# Mutating a minibinder against an ArnR1-like protein

The target is an ArnR1-like winged helix-turn-helix domain-containing protein from Sulfolobaceae.

Target sequence: MTNYNLDPKSTELEVLEYLSVKGRDRAANISRATGLNNKTVWQSLQRLTETGMVVKDEFDVYSITESGKEAVAQLKSDKKMKMRYLAAKIARHVDEIDEDEIDTLEKLEKEIRKDT

Starting binder sequence: SLLEILYEEILSAPNPEEKRELLKEFSAELQANFEEIREELEEGEEEGADFTAEELDAIEDRFARQFEKILARLQ

Predicted structure:
């Protein structure tokens, strides 16, 4: 199912998802739009370039490739990969999660039981 | 929020057994991610982290407790 080298827990996916919507952008704009610091964005863009999911032009503008678009589309279409993506993203941003939000997970039990 | 997205994604699955499997997948992956982050904090690789390993443990325990309770009720 996952035939791409993209780590679902990574900031690379967050950057790639931004570019899938924007098409192309400079690293500073990506950092500002995503809230990721400049070092994190730079490292993500290097890995994405190495794997062929983005390309950089002579003006230092990064663009998503067809391979990058397929990686984003596959993640969105595969619920198990989506769980892995969400787990990675939540774990890396755990300081931004309100403790009361964790309690809302009890609502899942009630909603799942409704289907029986 | 990210937890709301998780909630909606699980509920969109077509049957209760698939919903439970997705919740188990998420819980297992979350624990794996917390372990990786804990190792990074202990090695000092997570520069600029807003929390300590002890704070991470507390949050992890809260998630684990919620998932254990939910999954037991769904069996």
């Amino acid at each position: 199912m996952t035939n791409y080298n993209l780590d679902p827990k990574s900031t690379e996916l967050e950057v790639l998802e931004y570019l899938s919507v924007k098409g192309r952008d400079r690293a500073a704009n990506i950092s500002r739009a995503t809230g990721l610091n400049n070092k994190t964005v730079w490292q993500s863009l290097q890995r994405l370039t190495e794997t062929g999911m983005v390309v950089k032009d002579e003006f230092d503008v990064y663009s998503i490739t067809e391979s990058g678009k397929e990686a984003v589309a596959q993640l969105k279409s595969d619920k198990k990969m989506k769980m892995r993506y969400l787990a990675a993203k939540i774990a890396r941003h755990v300081d931004e999660i309100d403790e009361d939000e964790i309690d809302t997970l009890e609502k899942l039990e009630k909603e799942i039981r409704k289907d029986t | 929020s990210l937890l709301e997205i998780l909630y909606e994604e699980i509920l969109s699955a077509p049957n209760p057994e698939e919903k439970r499997e997705l919740l188990k997948e998420f819980s297992a992956e979350l624990q794996a991610n917390f372990e990786e982050i804990r190792e990074e904090l202990e090695e000092g690789e997570e520069e600029g982290a807003d929390f300590t390993a002890e704070e991470l443990d507390a949050i992890e325990d809260r998630f684990a407790r919620q998932f254990e309770k939910i999954l037991a009720r769904l069996q």

All structures and binding outcomes here are computed predictions, not measurements.

1. L6E/F26N is predicted to be severely damaging, and the starting design remains the baseline. L6 in the binder's first helix and F26 in its second both rest on the target's M83 and L86, with F26 also reaching A87 and I90. The variant cannot be docked reliably, so there are no new contacts to inspect. Replacing two greasy side chains with charged and polar ones probably spoils a shared hydrophobic patch, though we cannot divide the blame.

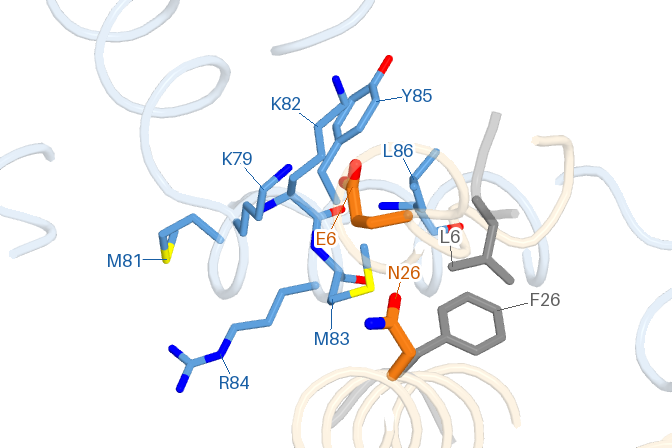
L6E/F26N laid onto the earlier design's pose near target K82, M83 and L86, with old side chains gray, new ones orange and target residues blue. The close-ups each come from a single predicted structure, whose polar contacts are dashed; the description keeps to bonds found in a majority of the models.

2. L2F is predicted to be tolerated, with no real gain, so the baseline stays. Near the start of the first helix, leucine lies against the target's K89 and I90; phenylalanine keeps both and adds L86. The site seems to have room for a larger hydrophobe. Elsewhere, binder E29 loses its salt bridge to target R84, which may offset the added packing.

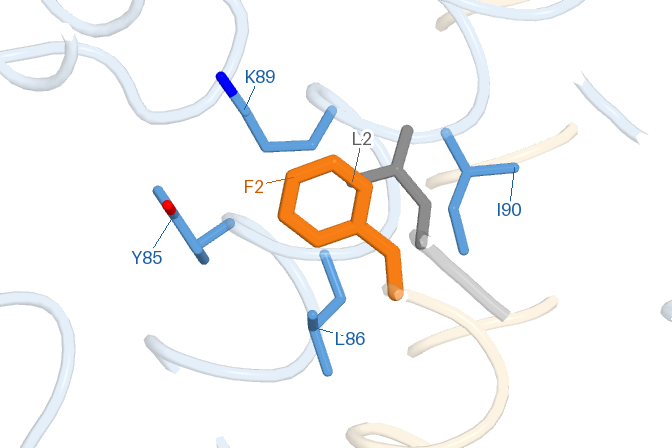
L2F beside target L86, K89 and I90.

3. With N33W, predicted binding is essentially unchanged, and the mutation is dropped. The asparagine, in the second helix, touches the target's A88 and A91. Tryptophan covers these and extends to target K9 and R92, but binder I37 and E40 both lose hold of R92. The big ring appears to trade one set of contacts for another.

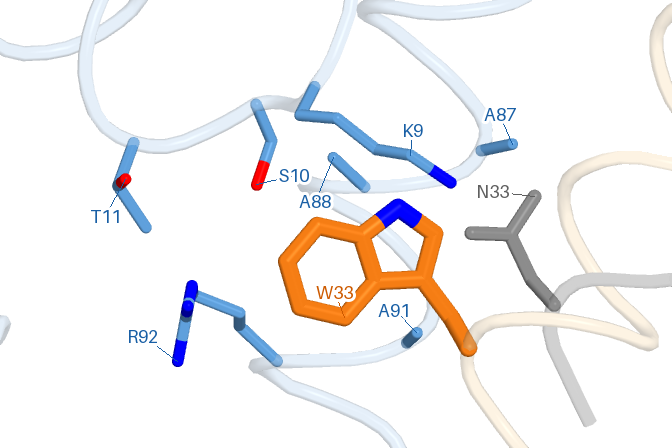
N33W with target K9, A88, A91 and R92.

4. L2E/E40A/I70V underperforms badly in silico and is discarded. In the baseline, L2 meets the target's K89 and I90, E40 pairs with target R92, and I70, in the third helix, sits on target L105 and E109. No dependable pose emerges for the variant. A charge beside I90 is a plausible culprit, since phenylalanine was accepted at position 2, but the removed salt bridge and the shorter side chain at 70 could also contribute.

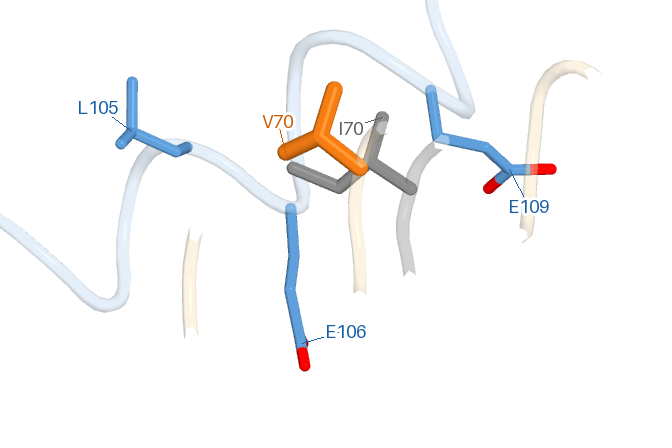
I70V laid onto the earlier design's pose, next to target L105, E106 and E109.

5. E29A/N33S/R73A is predicted to improve binding and becomes the baseline. All three side chains shrink. A29 still touches the target's R84 but gives up the salt bridge, and S33 only grazes target A87, A88 and A91. In the third helix, R73 lay on target E109 and made a backbone hydrogen bond with R113, whereas alanine simply rests against R113. Meanwhile binder L3 and Y7 pick up target T104. Smaller residues may let the helices settle differently, but no single mutation can be credited.

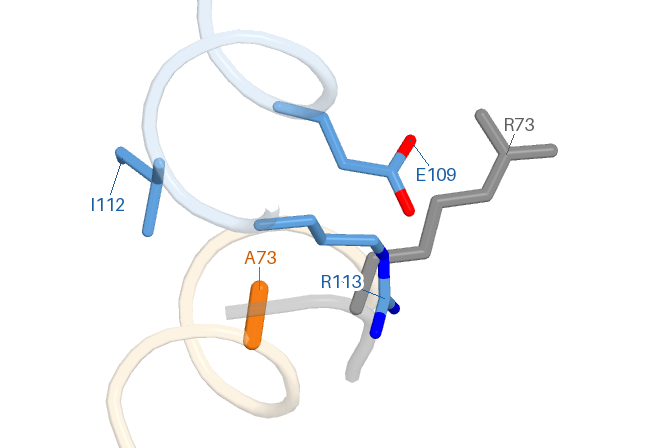
R73A near target E109, I112 and R113.

6. E4N/E21R/F67R ranks about level with the baseline and is not kept. Binder E4 and E21 only brushed the target's T104 and K80, and their replacements make no lasting contact. F67 lay on target L105, while the arginine just skims V94. The pose shifts, and binder Y7 finds hydrogen bonds to the target backbone at E101 and L105, perhaps compensating for the missing ring.

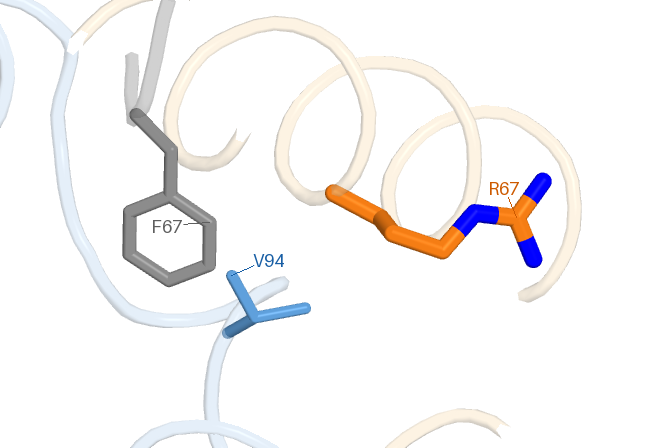
F67R near target V94, with the old binder laid onto the new pose.

7. Predicted binding is weaker for L3V/F26Y/R62Q, so we keep the baseline. Valine at position 3 stays on the target's E101 and T104 and adds L105, but no longer reaches I90. Tyrosine at 26 holds target M83 and L86 while losing A87 and I90, and glutamine at 62 keeps target I102 without arginine's salt bridge to E99. The added hydroxyl may suit the nonpolar patch poorly, although any of these losses could matter.

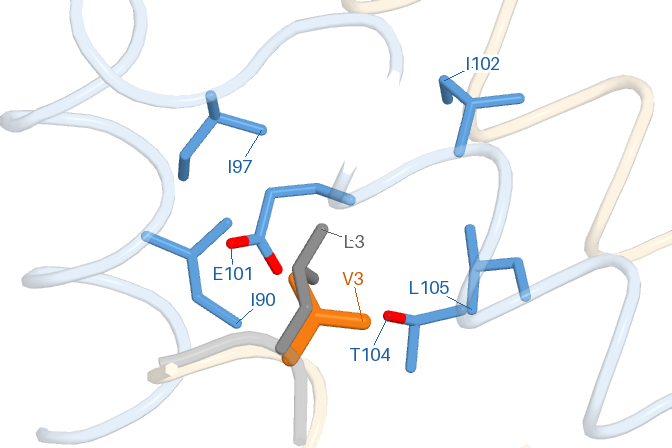
L3V among target I90, E101, T104 and L105.

8. F26V/L30I/E36D is predicted to impair binding and is set aside. All three sit in the second helix. Valine retains the target's M83 and A87 but falls short of L86 and I90, and isoleucine at 30 keeps target A87 while losing A91. E36 had only a marginal contact with target R92, which aspartate lacks. Reduced coverage of the hydrophobic face is the likeliest explanation, though it is not tested alone.

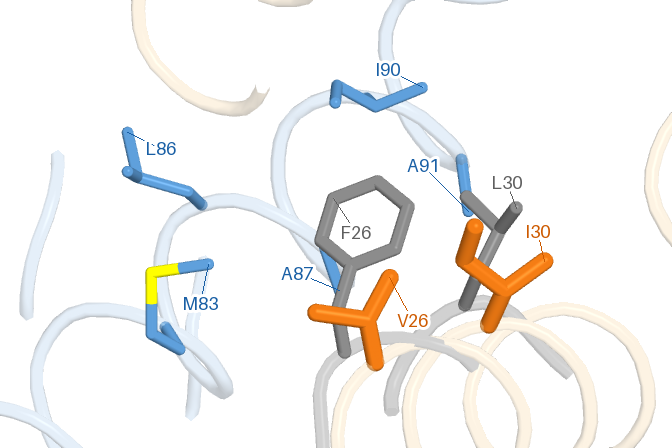
F26V/L30I facing target M83, L86, A87, I90 and A91.

9. I10L/E25R/F26W ranks far lower and goes no further. Before mutation, I10 contacts the target's L108, E25 forms a salt bridge with target R84, and F26 fills the patch from M83 to I90. The variant has no trustworthy placement. Arginine at 25 would face the positive K80 and R84 of the target, and tryptophan may be too bulky for the phenylalanine site; either could disrupt docking.

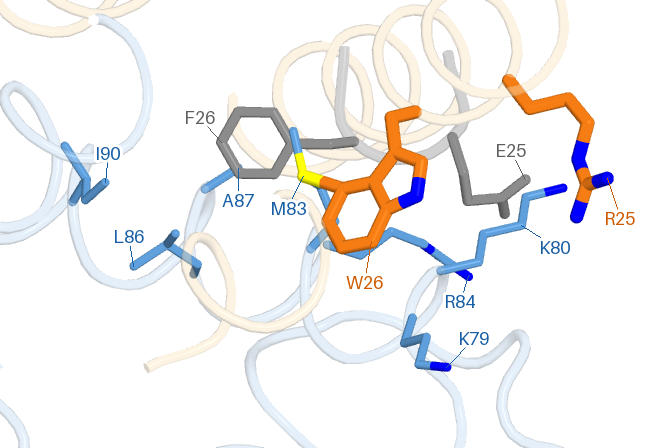
E25R/F26W near target K80, M83, R84, L86 and I90.

10. P16R makes no appreciable difference to predicted binding, and the baseline holds. In the current pose this proline, at the start of the second helix, has no persistent partner. Arginine only brushes T116, the target's last residue, so the position seems too peripheral to offer much.

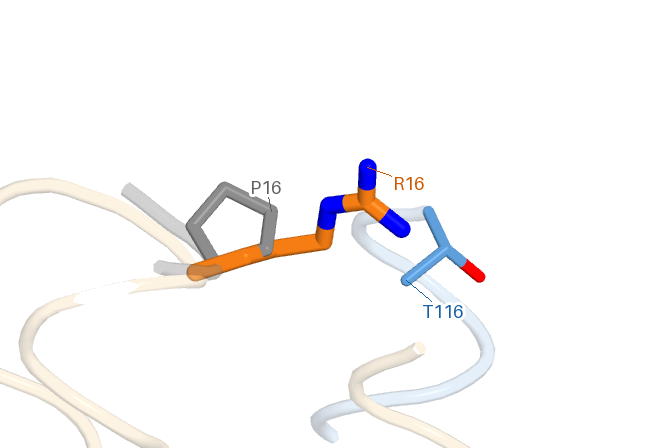
P16R beside target T116.

11. K69V is predicted to be neutral and is not adopted. Both lysine and valine lie against the target's E109 from the third helix. The lysine was not making a salt bridge there, which may be why removing its charge costs so little.

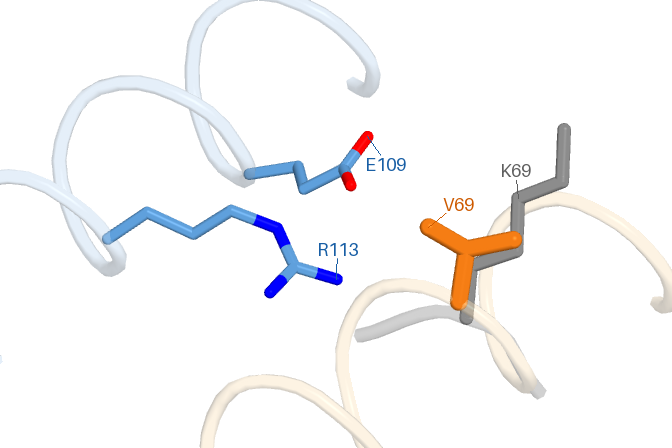
K69V with target E109 and R113.

12. For I59T/K69R, the prediction again matches the baseline, which stays in place. Threonine preserves isoleucine's contact with the target's V94. Arginine adds a salt bridge to target E109 and a backbone hydrogen bond with R113, while binder R62 loses its bridge to target E99. Taken with the previous round, this suggests that position 69 is permissive and that an extra ion pair need not bring a net gain.

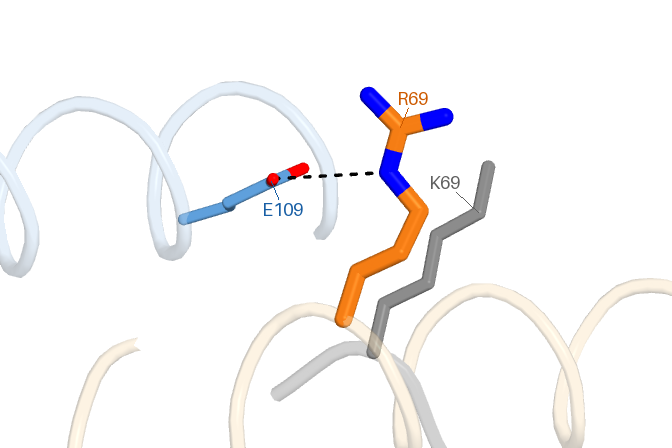
K69R next to target E109.

13. Y7K/A49Y/F63I outperforms the baseline in silico and replaces it. Lysine at 7 keeps the target's T104 and L108, though not tyrosine's packing on K107 and E111. It also puts a positive charge near E111, which may help. Y49, in a binder loop, just reaches target R92, where alanine had no stable contact, and I63 retains phenylalanine's contact with target L105. The binder's N-terminus also gains hydrogen bonds to target E101 through S1 and L3. The benefit belongs to the set as a whole.

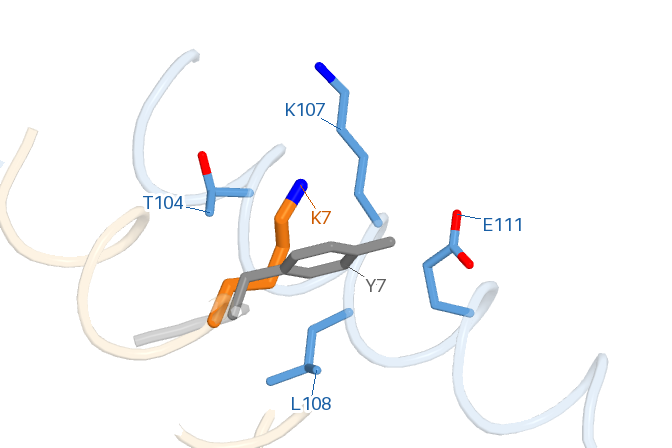
Y7K with target T104, K107, L108 and E111.

14. L30Y is predicted to be tolerated but no better, so leucine stays. Tyrosine keeps the target's A87 and A91 and adds I90, while binder L3 slips off target I97 and binder A73 off target I112. Extra bulk fits here without any apparent reward.

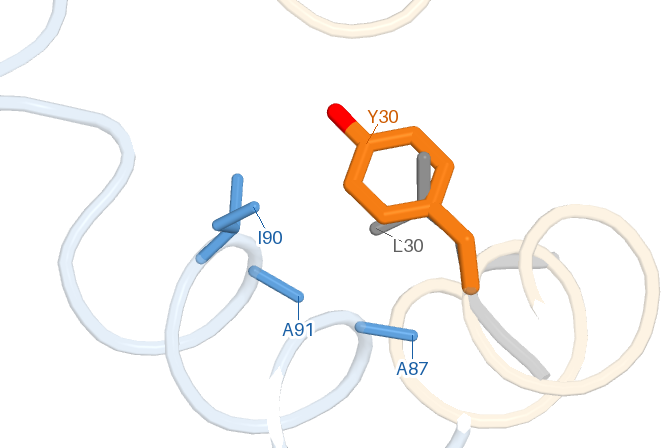
L30Y against target A87, I90 and A91.

15. Q66A leaves predicted binding about where it was and is not carried forward. Glutamine and alanine both touch the target's L105 from the third helix. The glutamine's earlier hydrogen bond to target E109 is already absent in this baseline, so its amide probably has little left to contribute.

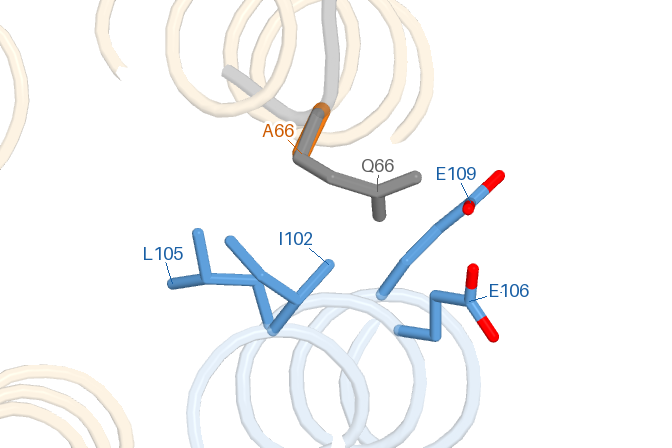
Q66A near target I102, L105, E106 and E109.

16. E9Y is predicted to be advantageous and joins the baseline. The glutamate, in the first helix, formed salt bridges with the target's K79 and K82 and touched K82 and M83. Tyrosine gives up the bridges and keeps the packing. Binder I10 regains target M83, and binder P16 and K19 return to the target's C-terminal end, although binder L3 loses some contacts. Here a single mutation earns the credit. An aromatic ring against methionine and the aliphatic part of lysine may be worth more than solvent-exposed ion pairs.

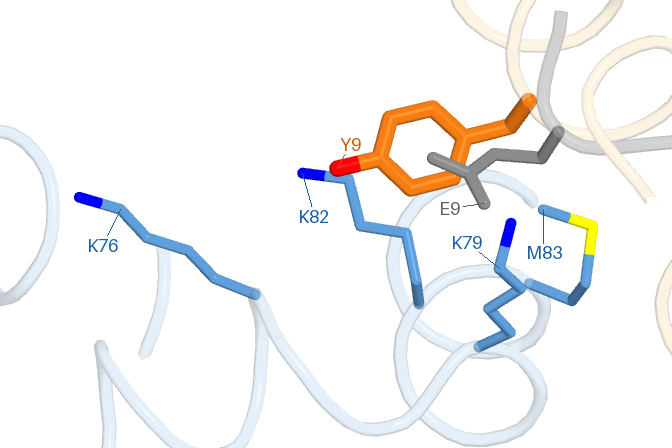
E9Y among target K76, K79, K82 and M83.

17. S1K/A29V/Y49V ranks neither higher nor lower, and the baseline is retained. Lysine at the N-terminus lies against the target's E101, which serine was only grazing. Valine at 29 adds target A87 to alanine's contacts with target Y4 and R84. In the loop, valine at 49 merely skims target N37 and R92, where tyrosine leaned on R92. These small gains and losses may cancel.

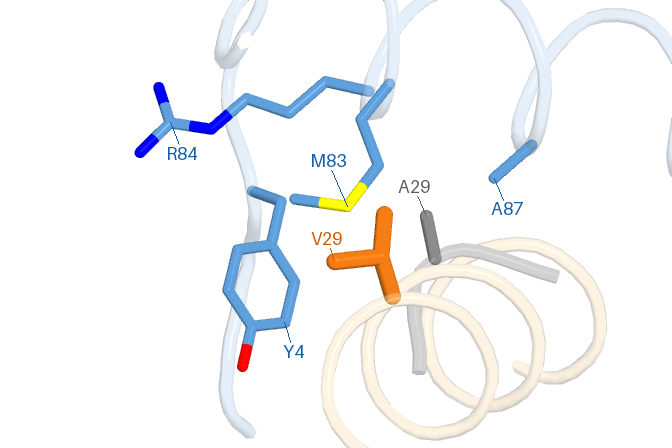
A29V with target Y4, R84 and A87.

18. Predicted binding is stronger with L30A/A53L, which becomes the baseline. Leucine at 30 had been resting on the target's A87, and alanine hardly reaches it. Position 53, in the third helix, has no sustained target contact before or after. Binder L3 recovers its contacts with target I90, E101 and T104, while the binder contacts gained in round 16 at I10, P16 and K19 recede. Local contacts do not explain the improvement; a change in how the binder's helices sit together is one possibility.

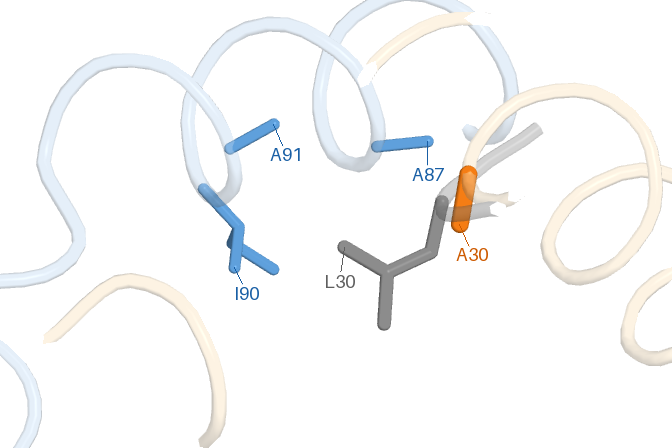
L30A facing target A87, I90 and A91.

19. L22Y/F34L/I37M is predicted to impair binding severely and is rejected. These residues run along the second helix, with L22 on the target's K79, K80 and M83, F34 on A91 and V94, and I37 on A91 and R92. The variant yields no credible complex. All three replacements are largely hydrophobic, so shape probably matters at one or more of these sites, whether for the interface or for the binder's own fold.

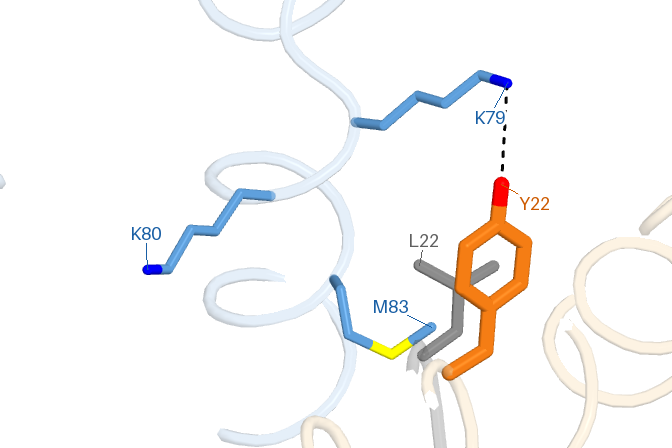
L22Y near target K79, K80 and M83.

The best design is the one from round 18, which ranks far higher than the start and has a confidently predicted interface. It carries Y7K/E9Y/E29A/L30A/N33S/A49Y/A53L/F63I/R73A.

Final binder sequence: SLLEILKEYILSAPNPEEKRELLKEFSAAAQASFEEIREELEEGEEEGYDFTLEELDAIEDRIARQFEKILAALQ

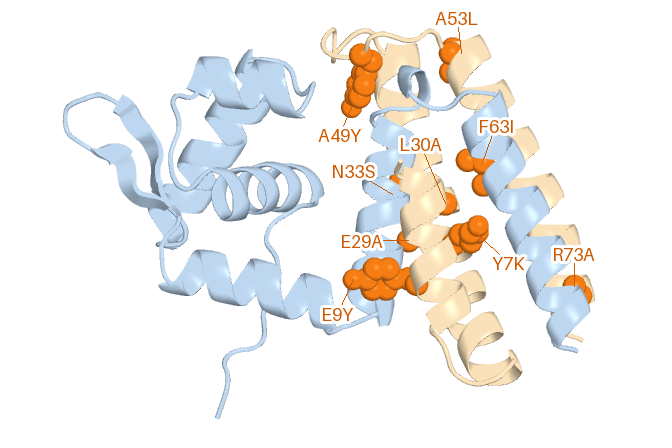
The whole final complex, with the target pale blue, the binder pale orange and side chains that differ from the start as orange spheres.

The predictions favor a binder that covers the nonpolar faces of the target's C-terminal helices. One patch, target M83, L86, A87 and I90, is held by hydrophobic binder residues L2, L3, I5, L6, L22 and F26. It continues to target A91 and V94, under binder F34, I37 and F51. The other, target L105, L108 and I112, takes binder I10, L11, I63, I70 and L74. Phenylalanine is the safest choice at 26: every variant replacing it ranks lower, though each carries other mutations too.

Around this core, the predictions favor tyrosine at binder position 9, against target K82 and M83. Small residues at 29, 30, 33 and 73 and leucine at 53 appear in improved combinations, without individual proof. So do K7 and Y49, which in the final model form a salt bridge with target E111 and a hydrogen bond with target R92, respectively. Binder E25 and R62 complement target R84 and E99 and seem worth keeping, while positions 16, 66 and 69 accept the changes tried.

What the predictions argue against is introducing charged or polar groups at binder positions 2, 6 and 26, placing a positive charge opposite target R84, and reshaping positions 22, 34 and 37 together. Added bulk or an added salt bridge at the rim should not be expected to strengthen binding by itself.